# Tuning a nanobody against an Aeromonas DUF1413 protein

The starting design is a nanobody modelled against a helix and neighbouring strands of a DUF1413 domain-containing protein from Aeromonas. All structures and binding effects here are computed, and only experiments could confirm them.

Target sequence: MNMLNTAQIAQAQQLVDNMAKGTYTVKQIFGTSWANVPKKNLYGKCFKDAVMNGKINNIGFNTIKSNNHNVYDIK

Starting nanobody: QVQLQESGGGLVQAGSSLRLACAATGSSSPLDFMGWYRQAPGKQRGMVAIITSGGITAYADSVKGRFTISRDNAKNTVYLQMNSLKPEDTATYYCHAEDQYTVDDDDDEYDYWGQGTQVTVSS

Modelled complex:
């Protein structure tokens, strides 16, 4: 999976829309649903690409924390 | 095996400019995200600027309007033009890059960090 497909974008958008404003990892955005993601490293990269390219609304890339996790701002 | 080499750091006076460069070697294909992060003593590492292979950028609020990230995809090199430097910009600056291609297995490492280059801005 080199890019999130349309269904995956819709799922990610719904999860983002249900989060309070704040700073989160993708694991935190998914919550208990994260256990169901089969290729987590690949998904994380594809999610970051989708955020940077504006395919998911109300979220932006914040930084990489010292534990090497990507962190996002939800608006 | 991708290796990142930063250059361009140094000691300068407030109001000066510096240009950092980070060259990536050992990749057979263009890298995806490239960026600059900085860490001052006693502080957490934070994003300064990031750029996609397509040229989409993001900046930390503290550097917007003063710093410009750019890249040369043919050379796998990312640059940070730092203008109007302030003492608050004093930090070790780290280059970061991600591989464009990601395998579908449990391989944990898709990204690379440089060793860092020191930028010191005196008042």
């Amino acid at each position: 999976m080199n890019m999130l497909n349309t269904a995956q974008i819709a799922q990610a958008q719904q999860l983002v829309d249900n989060m309070a404003k704040g700073t989160y990892t993708v694991k935190q955005i998914f919550g208990t649903s994260w256990a169901n993601v089969p290729k987590k490293n690949l998904y994380g990269k594809c999610f970051k690409d989708a955020v940077m390219n504006g395919k998911i609304n109300n979220i932006g890339f914040n930084t990489i924390k010292s534990n090497n996790h990507n962190v996002y701002d939800i608006k | 095996q991708v290796q990142l080499q930063e250059s361009g750091g140094g000691l300068v006076q407030a109001g000066s400019s510096l240009r950092l460069a980070c060259a990536a070697t050992g990749s057979s294909s263009p890298l995806d995200f490239m960026g600059w992060y900085r860490q001052a003593p006693g502080k957490q590492r934070g994003m300064v600027a990031i750029i996609t292979s397509g040229g989409i950028t993001a900046y930390a609020d503290s550097v917007k309007g003063r710093f410009t990230i750019s890249r040369d995809n043919a050379k796998n090199t990312v640059y940070l033009q730092m203008n109007s430097l302030k003492p608050e910009d004093t930090a070790t600056y780290y280059c970061h890059a991600e591989d464009q291609y990601t395998v579908d297995d449990d391989d944990d490492e898709y990204d690379y960090w440089g060793q860092g280059t020191q930028v010191t801005v005196s008042s």

Numbering runs sequentially along each chain, without an antibody scheme.

On the target's helix, K45 forms salt bridges with the nanobody's D32 (CDR1) and E98 (CDR3), and E98 also pairs with target K48. Nanobody F33, I50, T52 and A58 gather around target M52. The framework meets the strands: its M47 lies along target F61, N62 and T63, while its Y37 and W113 rest on target I64. The long, acidic CDR3 reaches toward target K39, N41 and L42.

Each candidate changes the nanobody and is compared with the parent, the best design up to that point.

## D99K/D108S

With D99K/D108S in CDR3, the modelled interaction gets stronger. D99 loses its backbone hydrogen bond to target K45, and neither new residue holds a steady contact, though nanobody D111 now leans on target N68. The contacts do little to explain the gain; easing repulsion within this acidic loop is one possibility. This candidate becomes the parent.

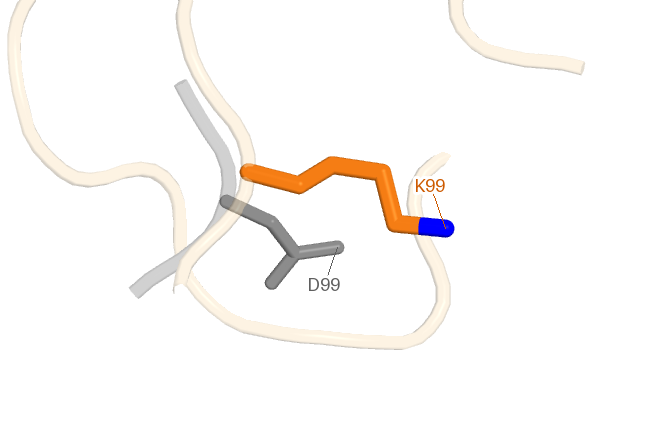
D99K, with the old side chain gray and the new one orange; target residues, blue in these close-ups, are too distant to appear. The close-ups each come from a single predicted structure, whose polar contacts are dashed; a bond that most other predictions lack is treated as absent in the text.

## F33V/I56M/D111N

F33V/I56M/D111N underperforms in silico. F33 spreads its ring over target K48, D49 and M52, whereas the small valine only grazes target K45. In CDR2, residue 56 shifts from target M52 to N53, and N111 keeps the contact with target N68. Lost coverage of the helix is a plausible cost, and the parent stays.

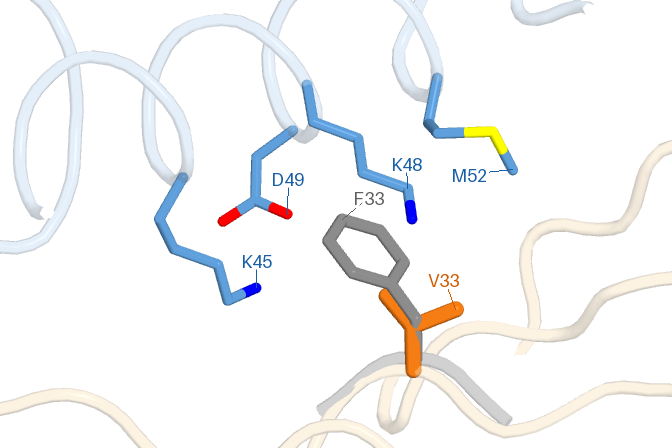
F33V beside target K45, K48, D49 and M52.

## T52N/K99P/T102V

The T52N/K99P/T102V candidate comes out behind in the prediction. Residue 52 gives up target M52 for a light touch on N53. In CDR3, V102 settles against target L42 and K45, and P99 brushes K45. Meanwhile, nanobody R45 loses a hydrogen bond to target I64's backbone, and D111 leaves target N68. Added hydrophobic contact apparently does not offset these losses.

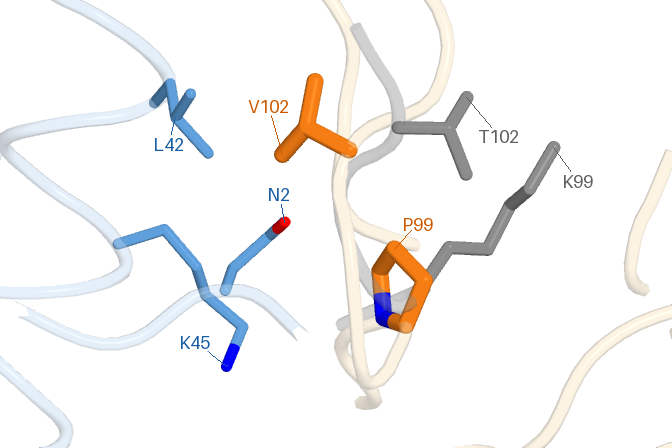
T102V and K99P with target N2, L42 and K45.

## I56L/Y101F/V103Y

After I56L/Y101F/V103Y, the modelled interaction is much weaker. L56 moves from target M52 to N53, and Y103 finds target K39. Without its hydroxyl, CDR3 residue 101 keeps target L42 and K45 but loses N41, which may prefer a polar neighbour. The bond from nanobody R45 to target I64 also goes, so the blame cannot be assigned.

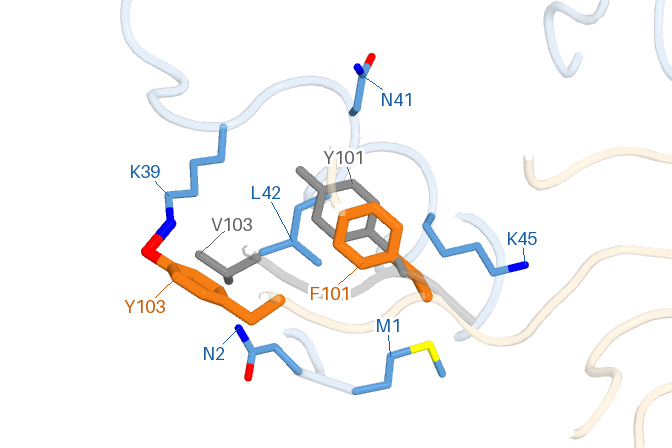
Y101F and V103Y among target M1, N2, K39, N41, L42 and K45.

## I56V/T57A/A58V

Changing CDR2 with I56V/T57A/A58V leaves the prediction about level. V58 sits on target M52 as alanine did, V56 only skims target M52 and N53, and A57 loses a faint contact. Nanobody F33 also slips off M52. This edge seems to tolerate small nonpolar residues, but the parent is kept.

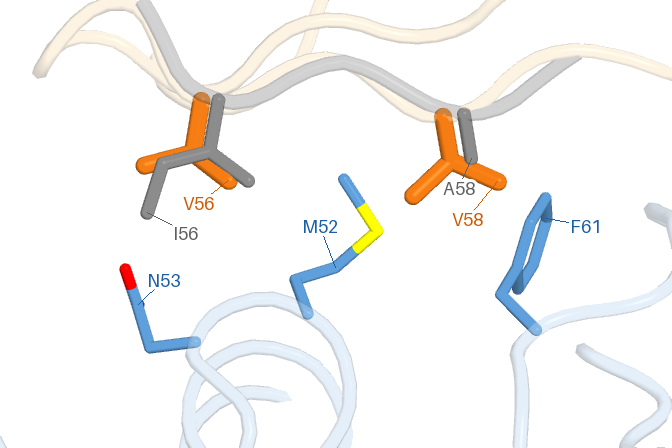
I56V and A58V near target M52, N53 and F61.

## T52V/Y110L

T52V/Y110L is expected to hurt badly. The model can no longer place the nanobody reliably, so there are no new contacts to read. In the parent, T52 rests on target M52 and Y110 has no steady partner. Both changes remove a hydroxyl, and either might disturb the shape of its loop.

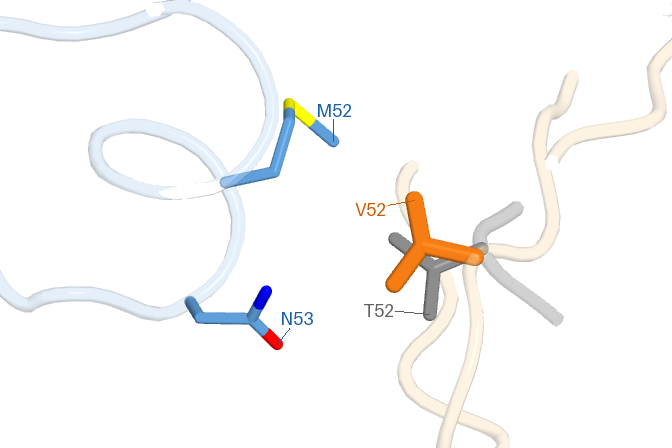
T52V beside target M52 and N53.

## F33I/T57S

For F33I/T57S, the predicted result is essentially a tie. Isoleucine keeps target K48 and M52 while giving up D49, and S57 drops a marginal touch on M52. Compared with the earlier valine, this suggests that position 33 needs hydrophobic reach more than an aromatic ring. Neither change is carried forward.

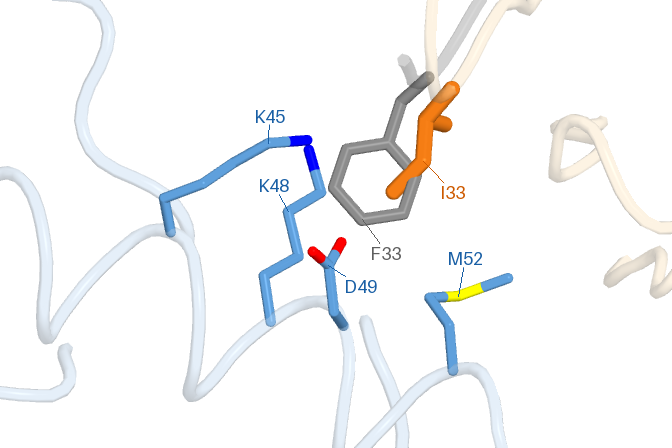
F33I against target K45, K48, D49 and M52.

## I56R/A58V/E98V

I56R/A58V/E98V falls far behind in the prediction, and no dependable pose emerges. Valine cannot replace the salt bridge from E98 to target K48, and arginine puts a long, charged side chain where I56 met target M52. A58V was tolerated earlier, making the other two the likelier causes.

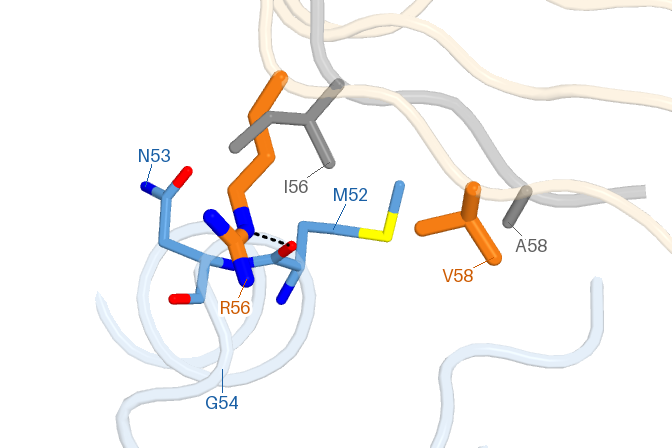
I56R and A58V near target M52, N53 and G54.

## D32K/T52N

D32K/T52N outperforms the parent in silico. Although D32 began paired with target K45, in the parent it sits close to target D49, an acid facing an acid. Lysine turns that repulsion into a salt bridge, and nanobody E98 adds contact with target K45. N52 trades target M52 for a graze on N53, as it did in a losing candidate, so the charge reversal is the likelier source of the gain. Both changes enter the parent.

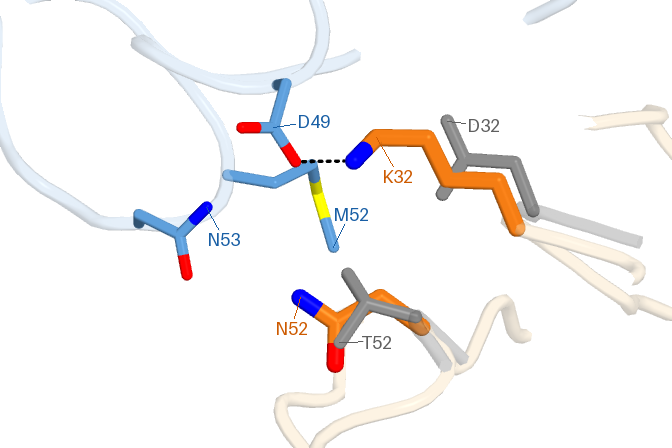
D32K and T52N facing target D49, M52 and N53.

## K32N/I56T/E98W

The modelled interaction weakens sharply with K32N/I56T/E98W, leaving the binding position uncertain. Neutral residues replace both K32, which paired with target D49, and E98, which paired with target K45 and K48. Threonine also makes the contact with target M52 and N53 more polar. Losing charge matching along the helix is a reasonable explanation.

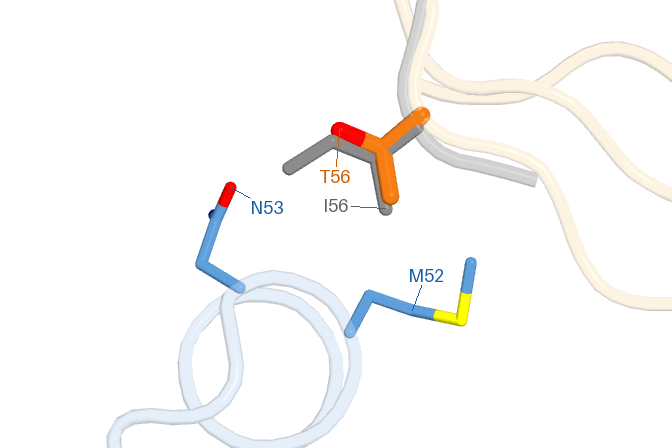
I56T, laid onto the parent's pose, beside target M52 and N53.

## N52T/I56Y/Y110E

N52T/I56Y/Y110E underperforms by a wide margin in silico and yields no trustworthy pose. Threonine at 52 served in earlier parents, so suspicion falls on the other changes. Tyrosine may be too bulky where I56 lay against target M52 and N53. Y110 had come to rest on target K45, and although glutamate could in principle pair with that lysine, it also adds charge to an acidic loop.

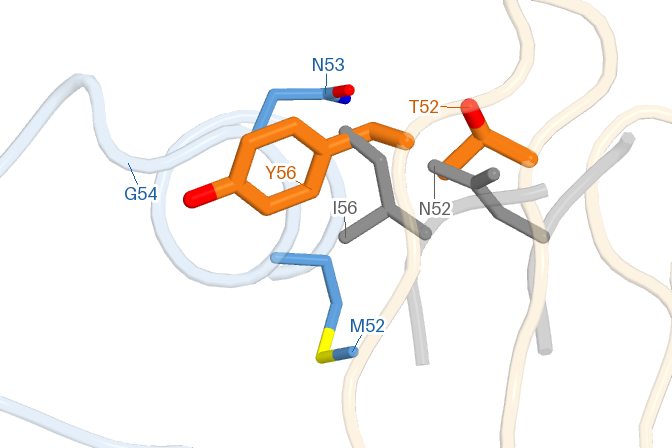
I56Y and N52T near target M52, N53 and G54.

## A58V/E109D/D111N

Together, A58V/E109D/D111N are expected to help. V58 stays on target M52, and D109 just reaches target N68. N111 keeps N68 but gives up a salt bridge to target K45. Elsewhere, nanobody F33 gains target K45 and D49, and nanobody N52 hydrogen-bonds to D49. The benefit may come from this closer seating on the helix, and all three changes are kept.

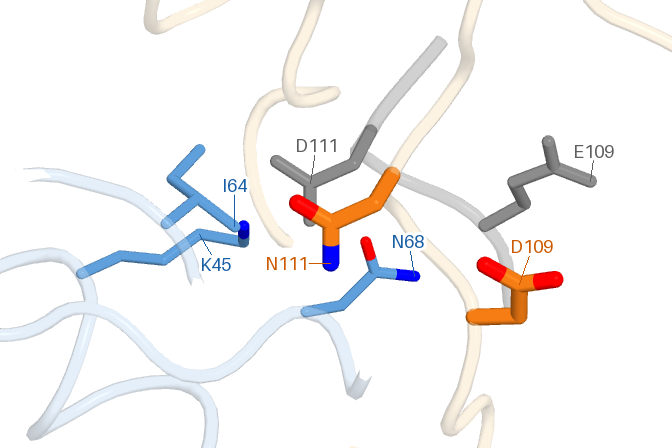
D111N and E109D with target K45, I64 and N68.

## H96M/Y101E/D107Q

In CDR3, H96M/Y101E/D107Q comes out far behind in the prediction, without a reliable placement. H96 and D107 had only glancing contacts, with target I64 and N41 respectively, while Y101 lay firmly against target N41 and K45. Losing that broad ring is the clearest suspect, though the change is not isolated.

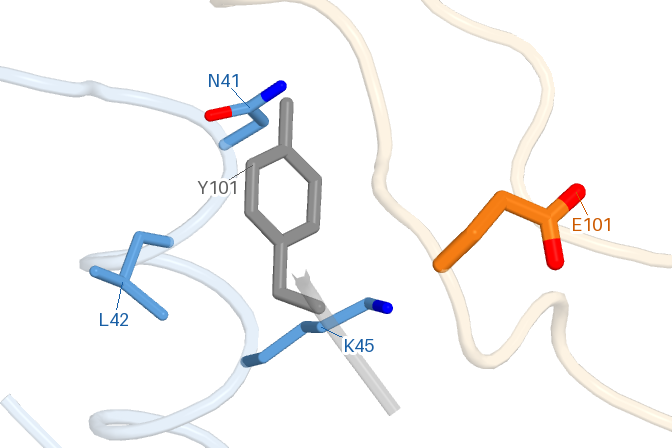
Y101E beside target N41, L42 and K45.

## I50A/N111S

Shrinking two side chains with I50A/N111S makes the modelled interaction much weaker. I50 in CDR2 spans target M52 and F61, which alanine scarcely reaches, and serine likewise retreats from target N68. Nanobody M47 loses F61, and nanobody N52 loses its bond to target D49. An underfilled hydrophobic patch probably loosens the surrounding contacts.

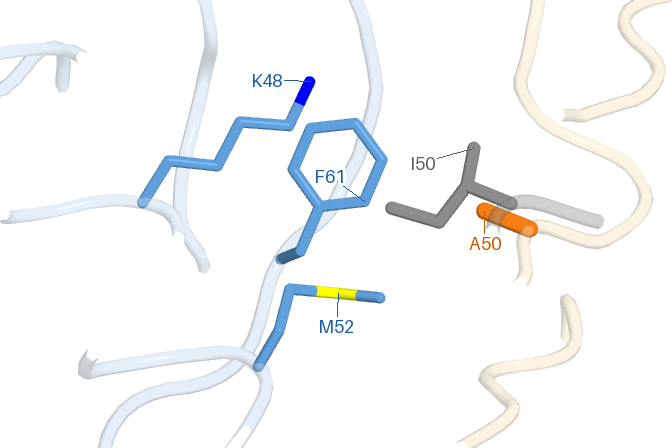
I50A with target K48, M52 and F61.

## N52S/Y101P/D107G

N52S/Y101P/D107G is expected to hurt substantially. N52 hydrogen-bonds to target D49 and N53, but the shorter serine loses both and only brushes target M52. P101 exchanges target N41 for L42 while keeping K45, and G107 stays marginal. CDR3 gains backbone hydrogen bonds to target K39 and N41, which seem not to compensate.

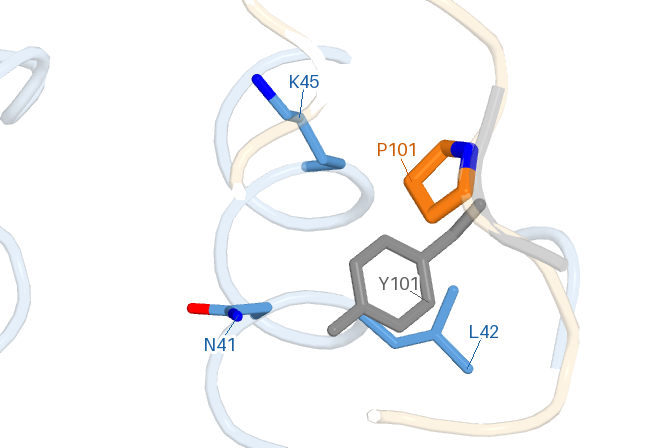
Y101P beside target N41, L42 and K45.

## K99R/Y101F/D109W

With K99R/Y101F/D109W, the candidate does far worse in silico. Neither R99 nor W109 finds a steady partner. F101 lies on target L42, K45 and C46 but again leaves N41. Despite new CDR3 contacts, nanobody N52 loses target D49 and M52, and F33 loses target K45. A shift in the loop may be unseating these neighbours.

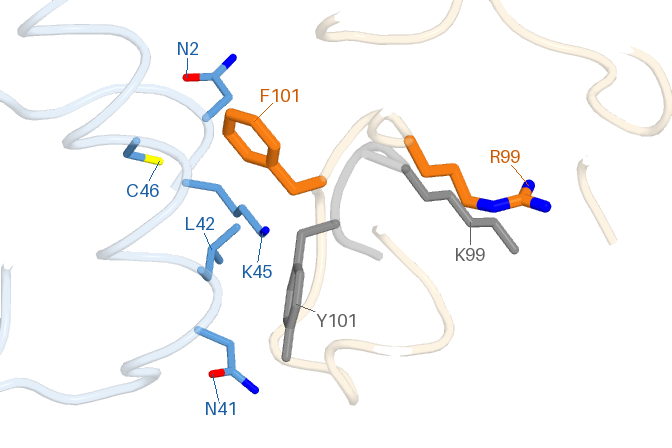
Y101F and K99R with target N2, N41, L42, K45 and C46.

## I56V/K99P/V103D

I56V/K99P/V103D comes out ahead in the prediction. V56 touches target M52 and N53 only lightly, and positions 99 and 103 have no steady contact before or after, so the contacts offer no explanation. Proline might stiffen CDR3, and aspartate might suit the lysine-rich target surface from a distance. All three are carried forward.

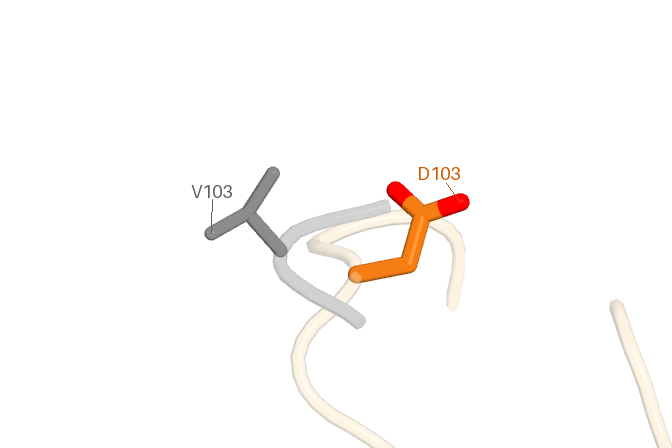
V103D, with no target residue close enough to be drawn.

## The resulting design

That candidate is the best overall. It carries D32K/T52N/I56V/A58V/D99P/V103D/D108S/E109D/D111N, has a confidently modelled interface, and is predicted to far outperform the start.

Final nanobody: QVQLQESGGGLVQAGSSLRLACAATGSSSPLKFMGWYRQAPGKQRGMVAIINSGGVTVYADSVKGRFTISRDNAKNTVYLQMNSLKPEDTATYYCHAEPQYTDDDDDSDYNYWGQGTQVTVSS

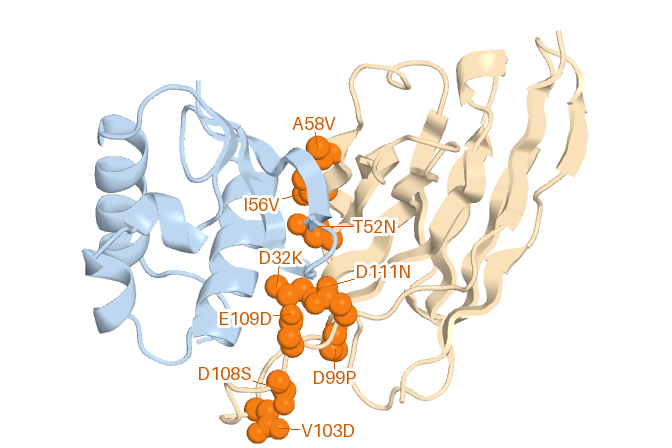
The final complex, with the target pale blue, the nanobody pale orange and the side chains that differ from the start as orange spheres.

## What this target wants

The predictions favor matched charges along the target's helix: a lysine at nanobody position 32 for target D49, and a glutamate at 98 for target K45 and K48. Around target M52 they favor substantial hydrophobic side chains at 33 and 50, valine at 58, and an asparagine at 52 that can hydrogen-bond to target D49 and N53. Position 56 fares best as valine or isoleucine.

In CDR3, the favored designs keep Y101 against target N41, L42 and K45, with N111 on target N68. The framework's Y37, R45, M47 and W113 hold the target's strands, though none was varied.

The predictions argue against an acid facing target D49, very small residues at 33 or 50, bulky or polar ones at 56, and replacing E98, Y101 or Y110. Because every candidate combined changes, these preferences are inferences from the overall pattern.